Researcher: The target is the TnpV protein from Intrasporangiaceae.

Target sequence: MESRNEMNEYAQMAMHHWQIHRPSEYAQIPDPESHFAALGQQAQERAVQIEEDVVRSIPTSQDYLDSVARRNQARATAREIVLADLLLPPEEAPETVTDPQQRDPLDGLIDPTGMPTDPNHPLWEDLENEAISPSEFQRRRKAWIASLPTR

Starting minibinder: SEELAEDLMVVVNRVMLKQREKVIKVKPNQESDKAFVEEVLAEVLKIQEEKYKGDEKMLKRIREILASPEFKSRVLKHFLVRRPFYFRLAAQ

The two are predicted to dock like this:
Amino acid sequence: MESRNEMNEYAQMAMHHWQIHRPSEYAQIPDPESHFAALGQQAQERAVQIEEDVVRSIPTSQDYLDSVARRNQARATAREIVLADLLLPPEEAPETVTDPQQRDPLDGLIDPTGMPTDPNHPLWEDLENEAISPSEFQRRRKAWIASLPTR
Amino acid sequence: SEELAEDLMVVVNRVMLKQREKVIKVKPNQESDKAFVEEVLAEVLKIQEEKYKGDEKMLKRIREILASPEFKSRVLKHFLVRRPFYFRLAAQ
């Protein structure tokens, strides 16, 4: 009962999506926080169920590494399915990337620890390269962050 | 002091990246995550003891930082953010 107004990840994404892309529909919702909190709770429960169904459908592996990788793939698959159903059922899948003007320019480019979200970014290679001192690595990382579009 | 902590965090991140195979072989849970962080910090200390051999003032500062709860919490937070990347790399 106390958690019916809790805004989970899915609720926040759905509420943000409606505010930006469906403002007329958003304006017609009488209690948007309760509406999206309930929607997000249902999405979370569905994601857990899909993950378990995917895991159950895969033969048990004797290789622990393979078992863990499959669990993580199942979780990612479940999240993708639930997000698609949650955000886009009345619209075709968007071909366009999120409008940069409506988001923080750093929101998709940098992770919470200050590294690029792109695993192929040169900074990941620099991090692995022990010939680069910690101070030099930090200088390169900060220079990269400074080069990102902000403001 | 914060500059030294930032440099140590880079070394921590390197050790975590090099030891990522251990992460993907263990079922994620709070105890195994904390144990991995402690193992990483021990390896970082070993690296620093070799690098600063004979510089006891620097080593004392490093040991104090690596033992501090604030720094260990920072390391754990970095690990939890990075763990999905390690699994994604392993699945490739």
């Amino acid at each position: 009962m106390e958690s019916r107004n809790e805004m989970n990840e899915y609720a926040q994404m759905a509420m943000h999506h409606w505010q930006i892309h469906r403002p007329s529909e958003y304006a017609q919702i009488p209690d948007p926080e309760s509406h999206f909190a309930a929607l997000g709770q249902q999405a979370q429960e569905r994601a857990v169920q899909i993950e378990e169904d995917v895991v159950r459908s895969i033969p048990t592996s004797q290789d622990y590494l393979d078992s863990v990788a499959r669990r993580n793939q199942a979780r990612a698959t479940a999240r993708e399915i639930v997000l698609a159903d949650l955000l886009l059922p009345p619209e075709e899948a968007p071909e366009t990337v999120t409008d940069p003007q409506q988001r923080d320019p750093l929101d998709g480019l940098i992770d919470p620890t200050g590294m690029p979200t792109d695993p192929n970014h040169p900074l990941w290679e620099d991090l692995e390269n022990e010939a680069i001192s910690p101070s030099e690595f930090q200088r390169r990382r900060k220079a990269w962050i400074a080069s990102l579009p902000t403001r | 002091s914060e500059e030294l902590a930032e440099d140590l965090m880079v070394v921590v991140n390197r050790v975590m990246l090099k030891q990522r195979e251990k992460v993907i072989k263990v079922k994620p849970n709070q105890e195994s995550d904390k144990a991995f962080v402690e193992e990483v910090l021990a390896e970082v200390l070993k690296i620093q003891e070799e690098k600063y051999k004979g510089d006891e003032k620097m080593l004392k500062r490093i040991r104090e930082i690596l033992a501090s709860p604030e720094f260990k919490s920072r390391v754990l937070k970095h690990f939890l953010v990075r763990r999905p990347f390690y699994f994604r790399l392993a699945a490739q």

Modeller: All structures and outcomes here are computed predictions, not measurements.

Researcher: What does Arg82Leu do in the binder's fourth helix?

Modeller: Arg82 forms a salt bridge with target Asp111, hydrogen-bonds to Thr113 and rests against Met115 and Trp124. The replacement is disfavored by the calculation, so the starting design remains the parent. The variant cannot be placed reliably, perhaps because leucine lacks arginine's reach and polar tip.

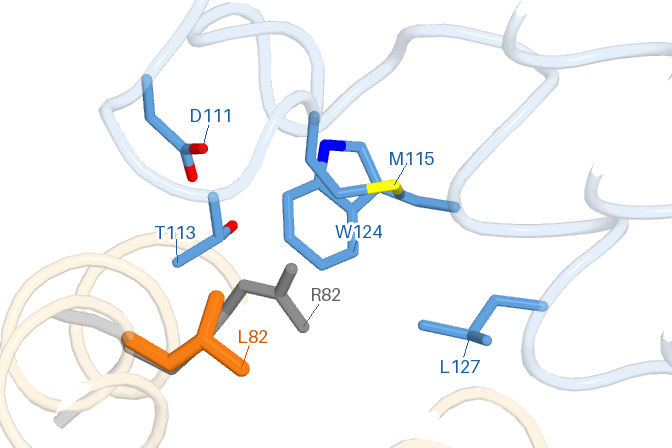
Arg82Leu is overlaid on the parent's pose, with the old side chain gray, the new one orange, and target Asp111, Thr113, Met115 and Trp124 blue. Each close-up shows one of several predicted models, with close polar atoms joined by dashes; the text counts only contacts that most of the models share.

Researcher: What about Arg82Lys + Phe87Gln?

Modeller: Arg82 has those same partners, while binder Phe87, in the same helix, has no consistent contact. This pair is strongly favored and becomes the parent. In a shifted pose, Lys82 keeps target Asp111, Thr113 and Trp124 but loses Met115, and Gln87 hydrogen-bonds to target Gln73. Trading an unengaged aromatic ring for a polar group may help, but this variant cannot separate the replacements.

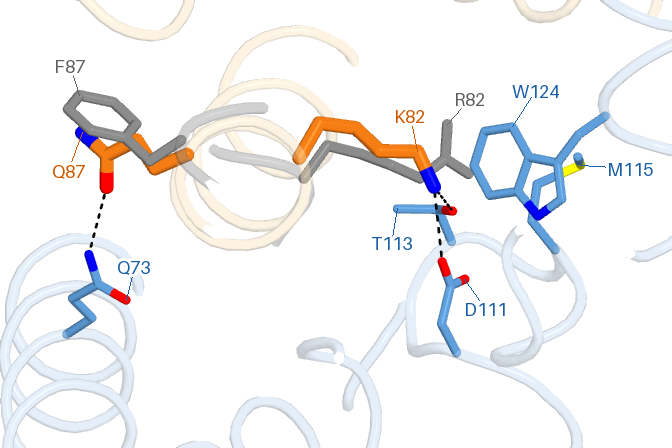
Arg82Lys + Phe87Gln is shown in the new pose with target Gln73, Asp111, Thr113 and Trp124.

Researcher: And Lys77Val, also in the fourth helix?

Modeller: Lys77 touches target Ile81 and pairs with Asp85, but lies near the positive Arg46. The calculation favors valine, which is carried forward. The binder shifts, setting Val77 against target Asp53 and Val54. Binder Pro28, Asp33 and Ser73 gain contacts with target Asp85, Arg46 and Asp53, respectively. Relief of charge repulsion and a compact nonpolar fit probably contribute.

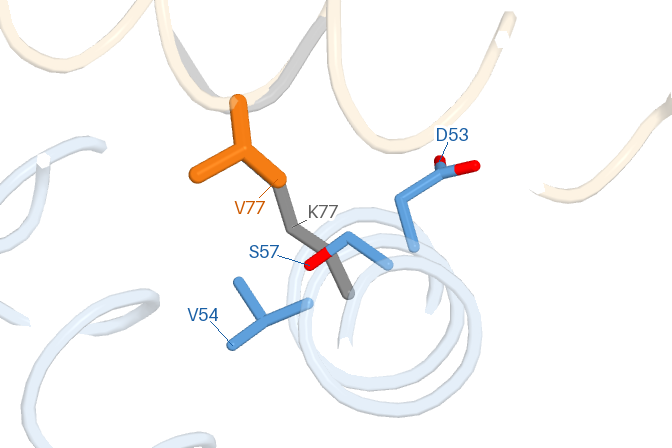
Lys77Val is shown in the new pose with target Asp53, Val54 and Ser57.

Researcher: How does Val10Arg fare in the first helix?

Modeller: Val10 nestles against target Pro134, Phe137 and Gln138. Arginine is disfavored. It meets target Leu127 instead, the pose moves, and binder Glu6 loses its bonds to target Gln138 and Lys142. A long, charged side chain seems poorly suited to valine's largely nonpolar patch.

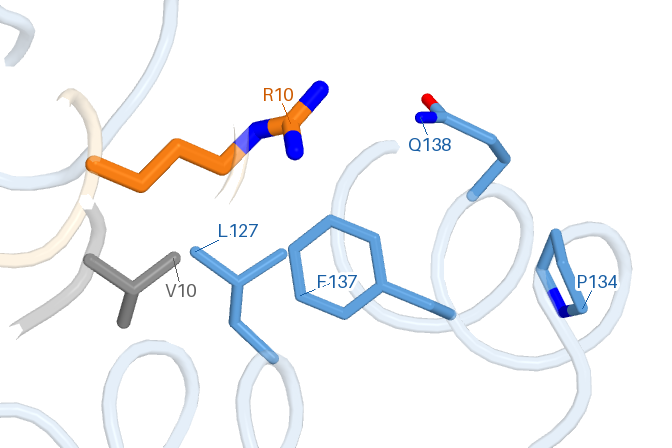
Val10Arg appears with target Leu127, Pro134, Phe137 and Gln138.

Researcher: What happens with Arg74Glu?

Modeller: Arg74, in the fourth helix, leans on target Ser57. The calculation has no clear preference, so the parent stays. Glutamate touches the same serine, suggesting that this contact is indifferent to charge.

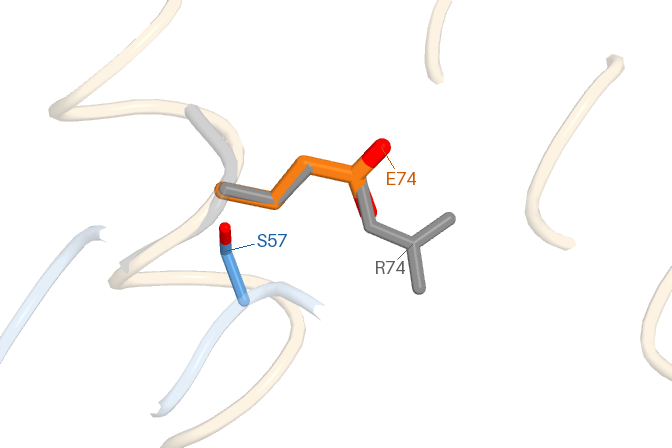
Arg74Glu sits beside target Ser57.

Researcher: And Pro28Ser, in a binder loop?

Modeller: Pro28 lies against target Asp85. The outcome is essentially unchanged, and proline is kept. Serine only grazes target Arg46 and Asp85, and binder Lys82 loses its salt bridge to target Asp111. Neither weakened contact appears decisive here.

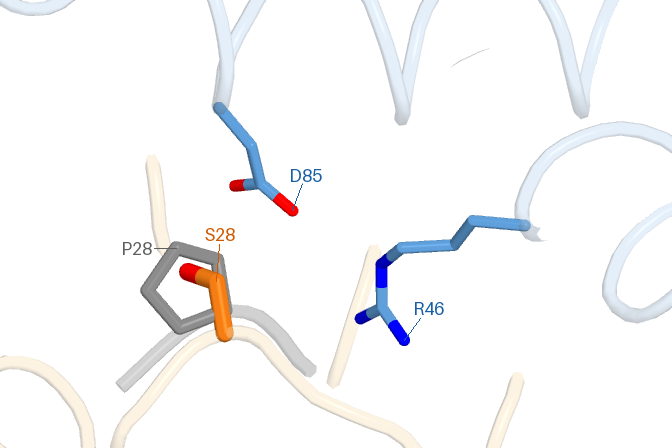
Pro28Ser is drawn with target Arg46 and Asp85.

Researcher: What does Lys82Arg do in this parent?

Modeller: Lys82 bonds to target Asp111 and Thr113 and touches Trp124. Restoring arginine is favored by the calculation, giving a new parent. It keeps those partners and regains target Met115, plausibly because its broad, flat tip can pack and hydrogen-bond at once. This hints that Phe87Gln drove the earlier paired gain, although the background has since changed.

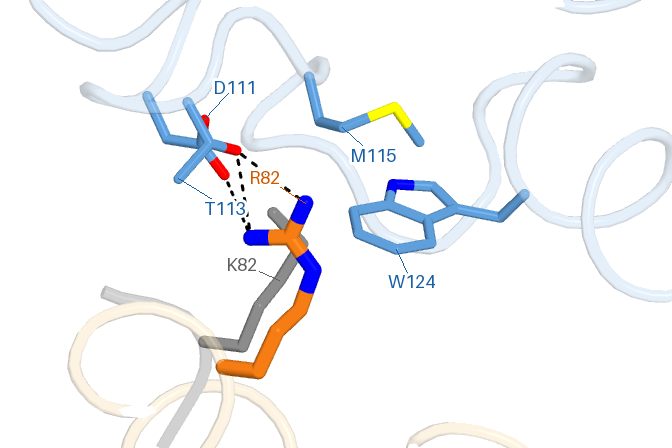
Lys82Arg is shown among target Asp111, Thr113, Met115 and Trp124.

Researcher: What about Asp7Asn + Arg74Lys?

Modeller: Asp7, in the first helix, touches target Pro134 and Ser135, while Arg74 meets target Ser57. The pair is disfavored and is not kept. Both new residues retain those partners, so the contacts do not explain the result, and neither replacement can be singled out.

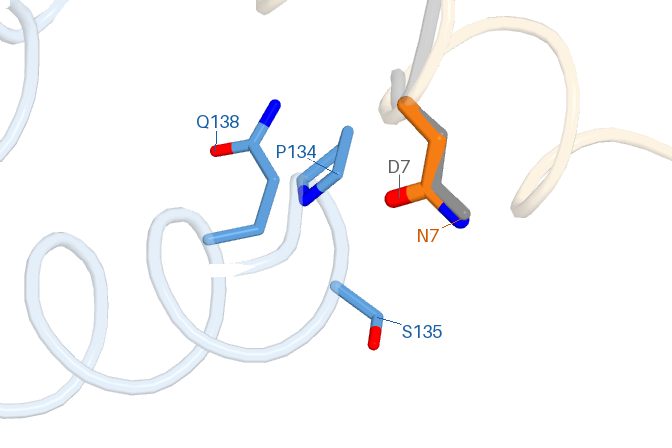
Asp7Asn appears with target Pro134, Ser135 and Gln138.

Researcher: How does Leu80Lys compare?

Modeller: Leu80, in the fourth helix, rests on target Ile50 and Ile81. The variant comes out about level, so leucine stays. Lysine finds no lasting partner, and a change of pose removes contacts made by binder Pro28, Asp33 and Ser73. Why those losses cost so little is unclear.

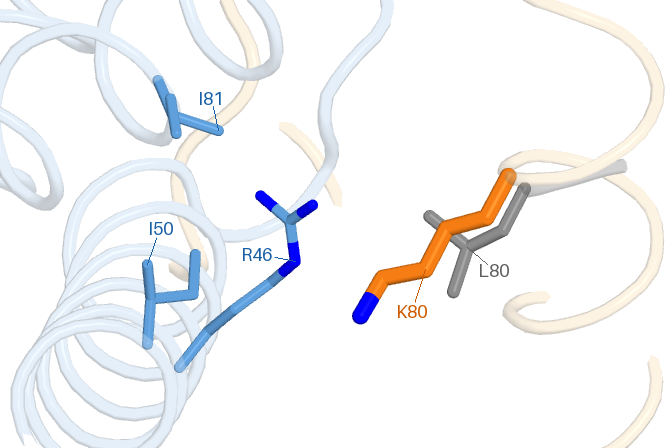
Leu80Lys is drawn with target Arg46, Ile50 and Ile81.

Researcher: And Glu70Gly, earlier in that helix?

Modeller: Glu70 only brushes target Arg56 and Ser57. Glycine is strongly disfavored by the calculation. It makes the same faint contacts, so the cause may lie within the binder, as glycine's flexibility tends to destabilize helices.

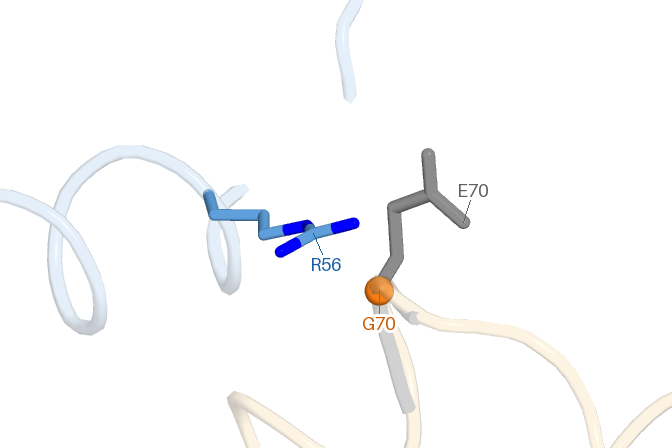
Glu70Gly is shown near target Arg56.

Researcher: What about Glu70Lys?

Modeller: It replaces the same lightly engaged glutamate and is neither favored nor disfavored, leaving the parent in place. Lysine has no persistent contact, and the binder shifts, giving up contacts at its Pro28, Asp33 and Ser73. Negative charge seems unnecessary at this position.

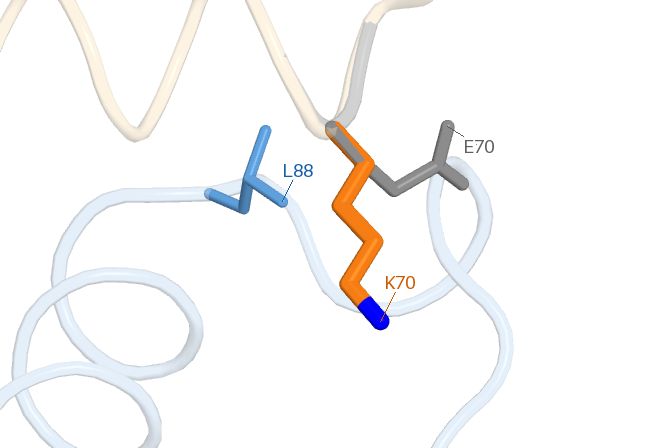
Glu70Lys is shown in the new pose with target Leu88.

Researcher: What comes of Val77Phe + Arg82Trp?

Modeller: Val77 sits against target Asp53 and Val54, while Arg82 engages target Asp111, Thr113, Met115 and Trp124. The calculation strongly disfavors this pair. In an altered pose, Phe77 moves to target Glu80, Ala84, Pro112 and Thr113. Trp82 adds target Leu127 and keeps arginine's partners except Asp111. Extra bulk and the lost salt bridge could both matter, but their effects cannot be separated.

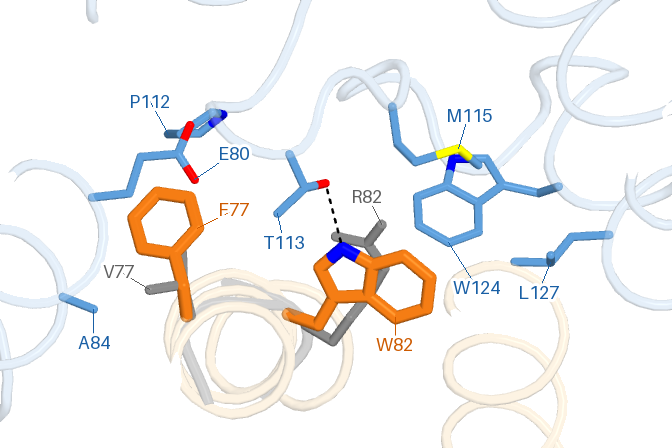
Val77Phe + Arg82Trp is shown in the new pose with target Glu80, Ala84, Pro112, Thr113, Met115, Trp124 and Leu127.

Researcher: And Glu70Trp?

Modeller: Glu70 still just skims target Arg56 and Ser57. The result is roughly a tie, and the parent stands. Tryptophan grazes target Ile81 in a shifted pose, with the same losses as Glu70Lys. Tolerance of such different side chains fits the idea that glycine's problem is the backbone.

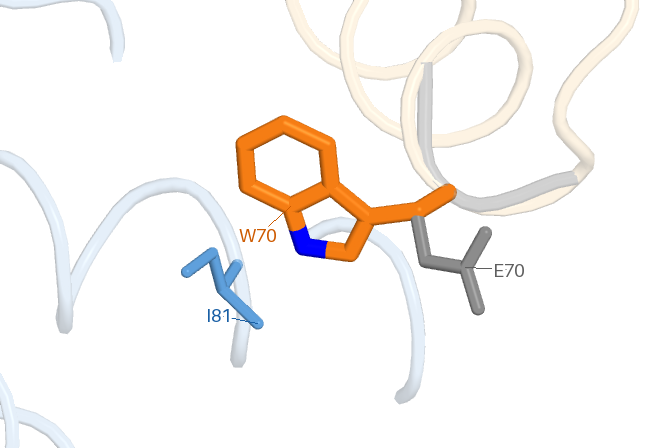
Glu70Trp is shown in the new pose with target Ile81.

Researcher: What does Leu80Tyr do?

Modeller: Leu80 contacts target Ile50 and Ile81. Tyrosine is strongly disfavored. It reaches both isoleucines, but binder Ser73 loses its hydrogen bond to target Arg56, and binder Val81 leaves target Ile81. The rigid ring may crowd its neighbors, whereas a flexible lysine could turn away.

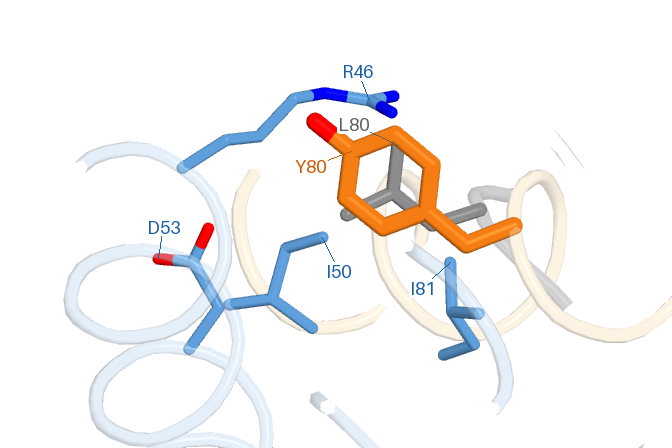
Leu80Tyr appears with target Arg46, Ile50, Asp53 and Ile81.

Researcher: How about Glu6Lys + Gln87Ser?

Modeller: Glu6, in the first helix, has a backbone hydrogen bond with target Gln138 and a salt bridge to Lys142. Binder Gln87 now only brushes target Leu88. This variant is strongly disfavored by the calculation, and no dependable pose emerges. Repulsion between Lys6 and target Lys142 is plausible, though Gln87Ser may contribute too.

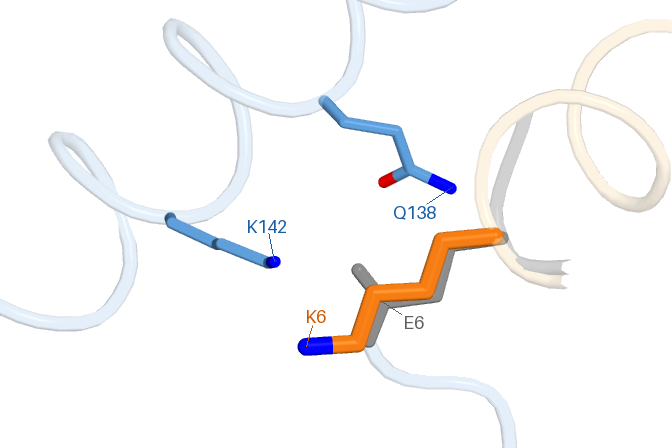
Glu6Lys is overlaid on the parent's pose with target Gln138 and Lys142.

Researcher: And Leu17Phe, in the first helix?

Modeller: Leu17 lies against target Leu127 and Glu128. The calculation finds little difference, so leucine is retained. Phenylalanine touches only Glu128, and binder Arg82 loses target Met115. The site seems to accommodate a ring without benefiting from it.

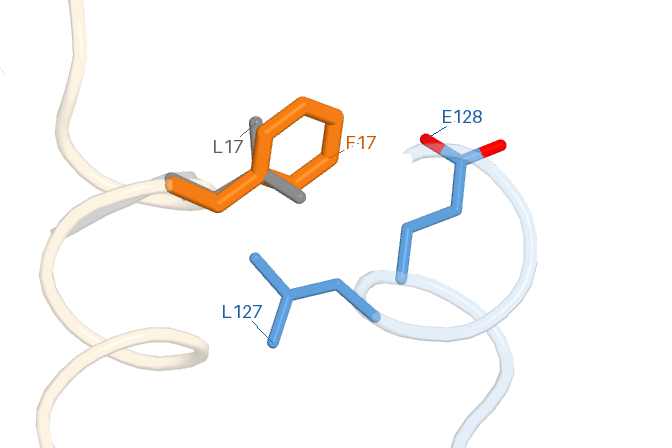
Leu17Phe is drawn with target Leu127 and Glu128.

Researcher: Which design is best overall?

Modeller: The one carrying Lys77Val + Phe87Gln, with its original Arg82 restored. It is strongly favored over the start, and its interface is predicted with confidence.

Final sequence: SEELAEDLMVVVNRVMLKQREKVIKVKPNQESDKAFVEEVLAEVLKIQEEKYKGDEKMLKRIREILASPEFKSRVLVHFLVRRPFYQRLAAQ

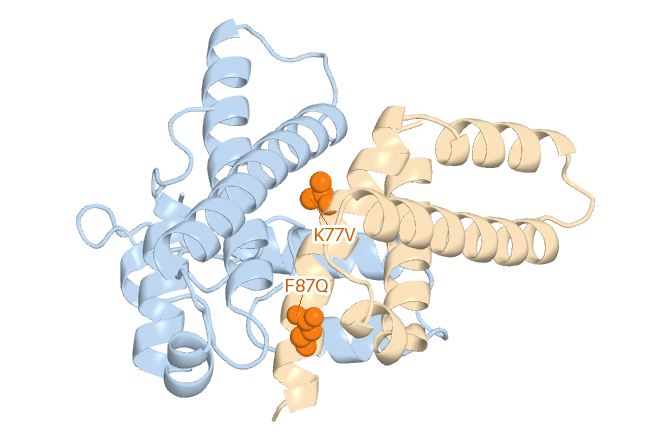
The whole complex shows the target in pale blue and the binder in pale orange, with the Lys77Val and Phe87Gln side chains as orange spheres.

Researcher: What does this target want from a binder?

Modeller: The predictions favor an interface carried by the binder's first and fourth helices. On the first, they favor a compact nonpolar residue at position 10 against target Pro134 and Phe137, and probably an acid at 6 facing target Lys142. Binder Arg14 also hydrogen-bonds to the target backbone around Leu127, and binder Lys18 pairs with target Glu130, though no variant tests either.

On the fourth helix, they favor arginine at 82 for target Asp111, Thr113, Met115 and Trp124, and a small nonpolar residue at 77 against target Asp53 and Val54. Leucine at 80 suits the target's isoleucines, although lysine is tolerated, and glutamine seems preferable to phenylalanine at 87. Binder positions 17, 28, 70 and 74 allow some variety.

The predictions argue against arginine at binder position 10, glycine at 70, tyrosine at 80, leucine at 82, and large aromatics at 77 and 82 together. They also disfavor the pairs Asp7Asn + Arg74Lys and Glu6Lys + Gln87Ser.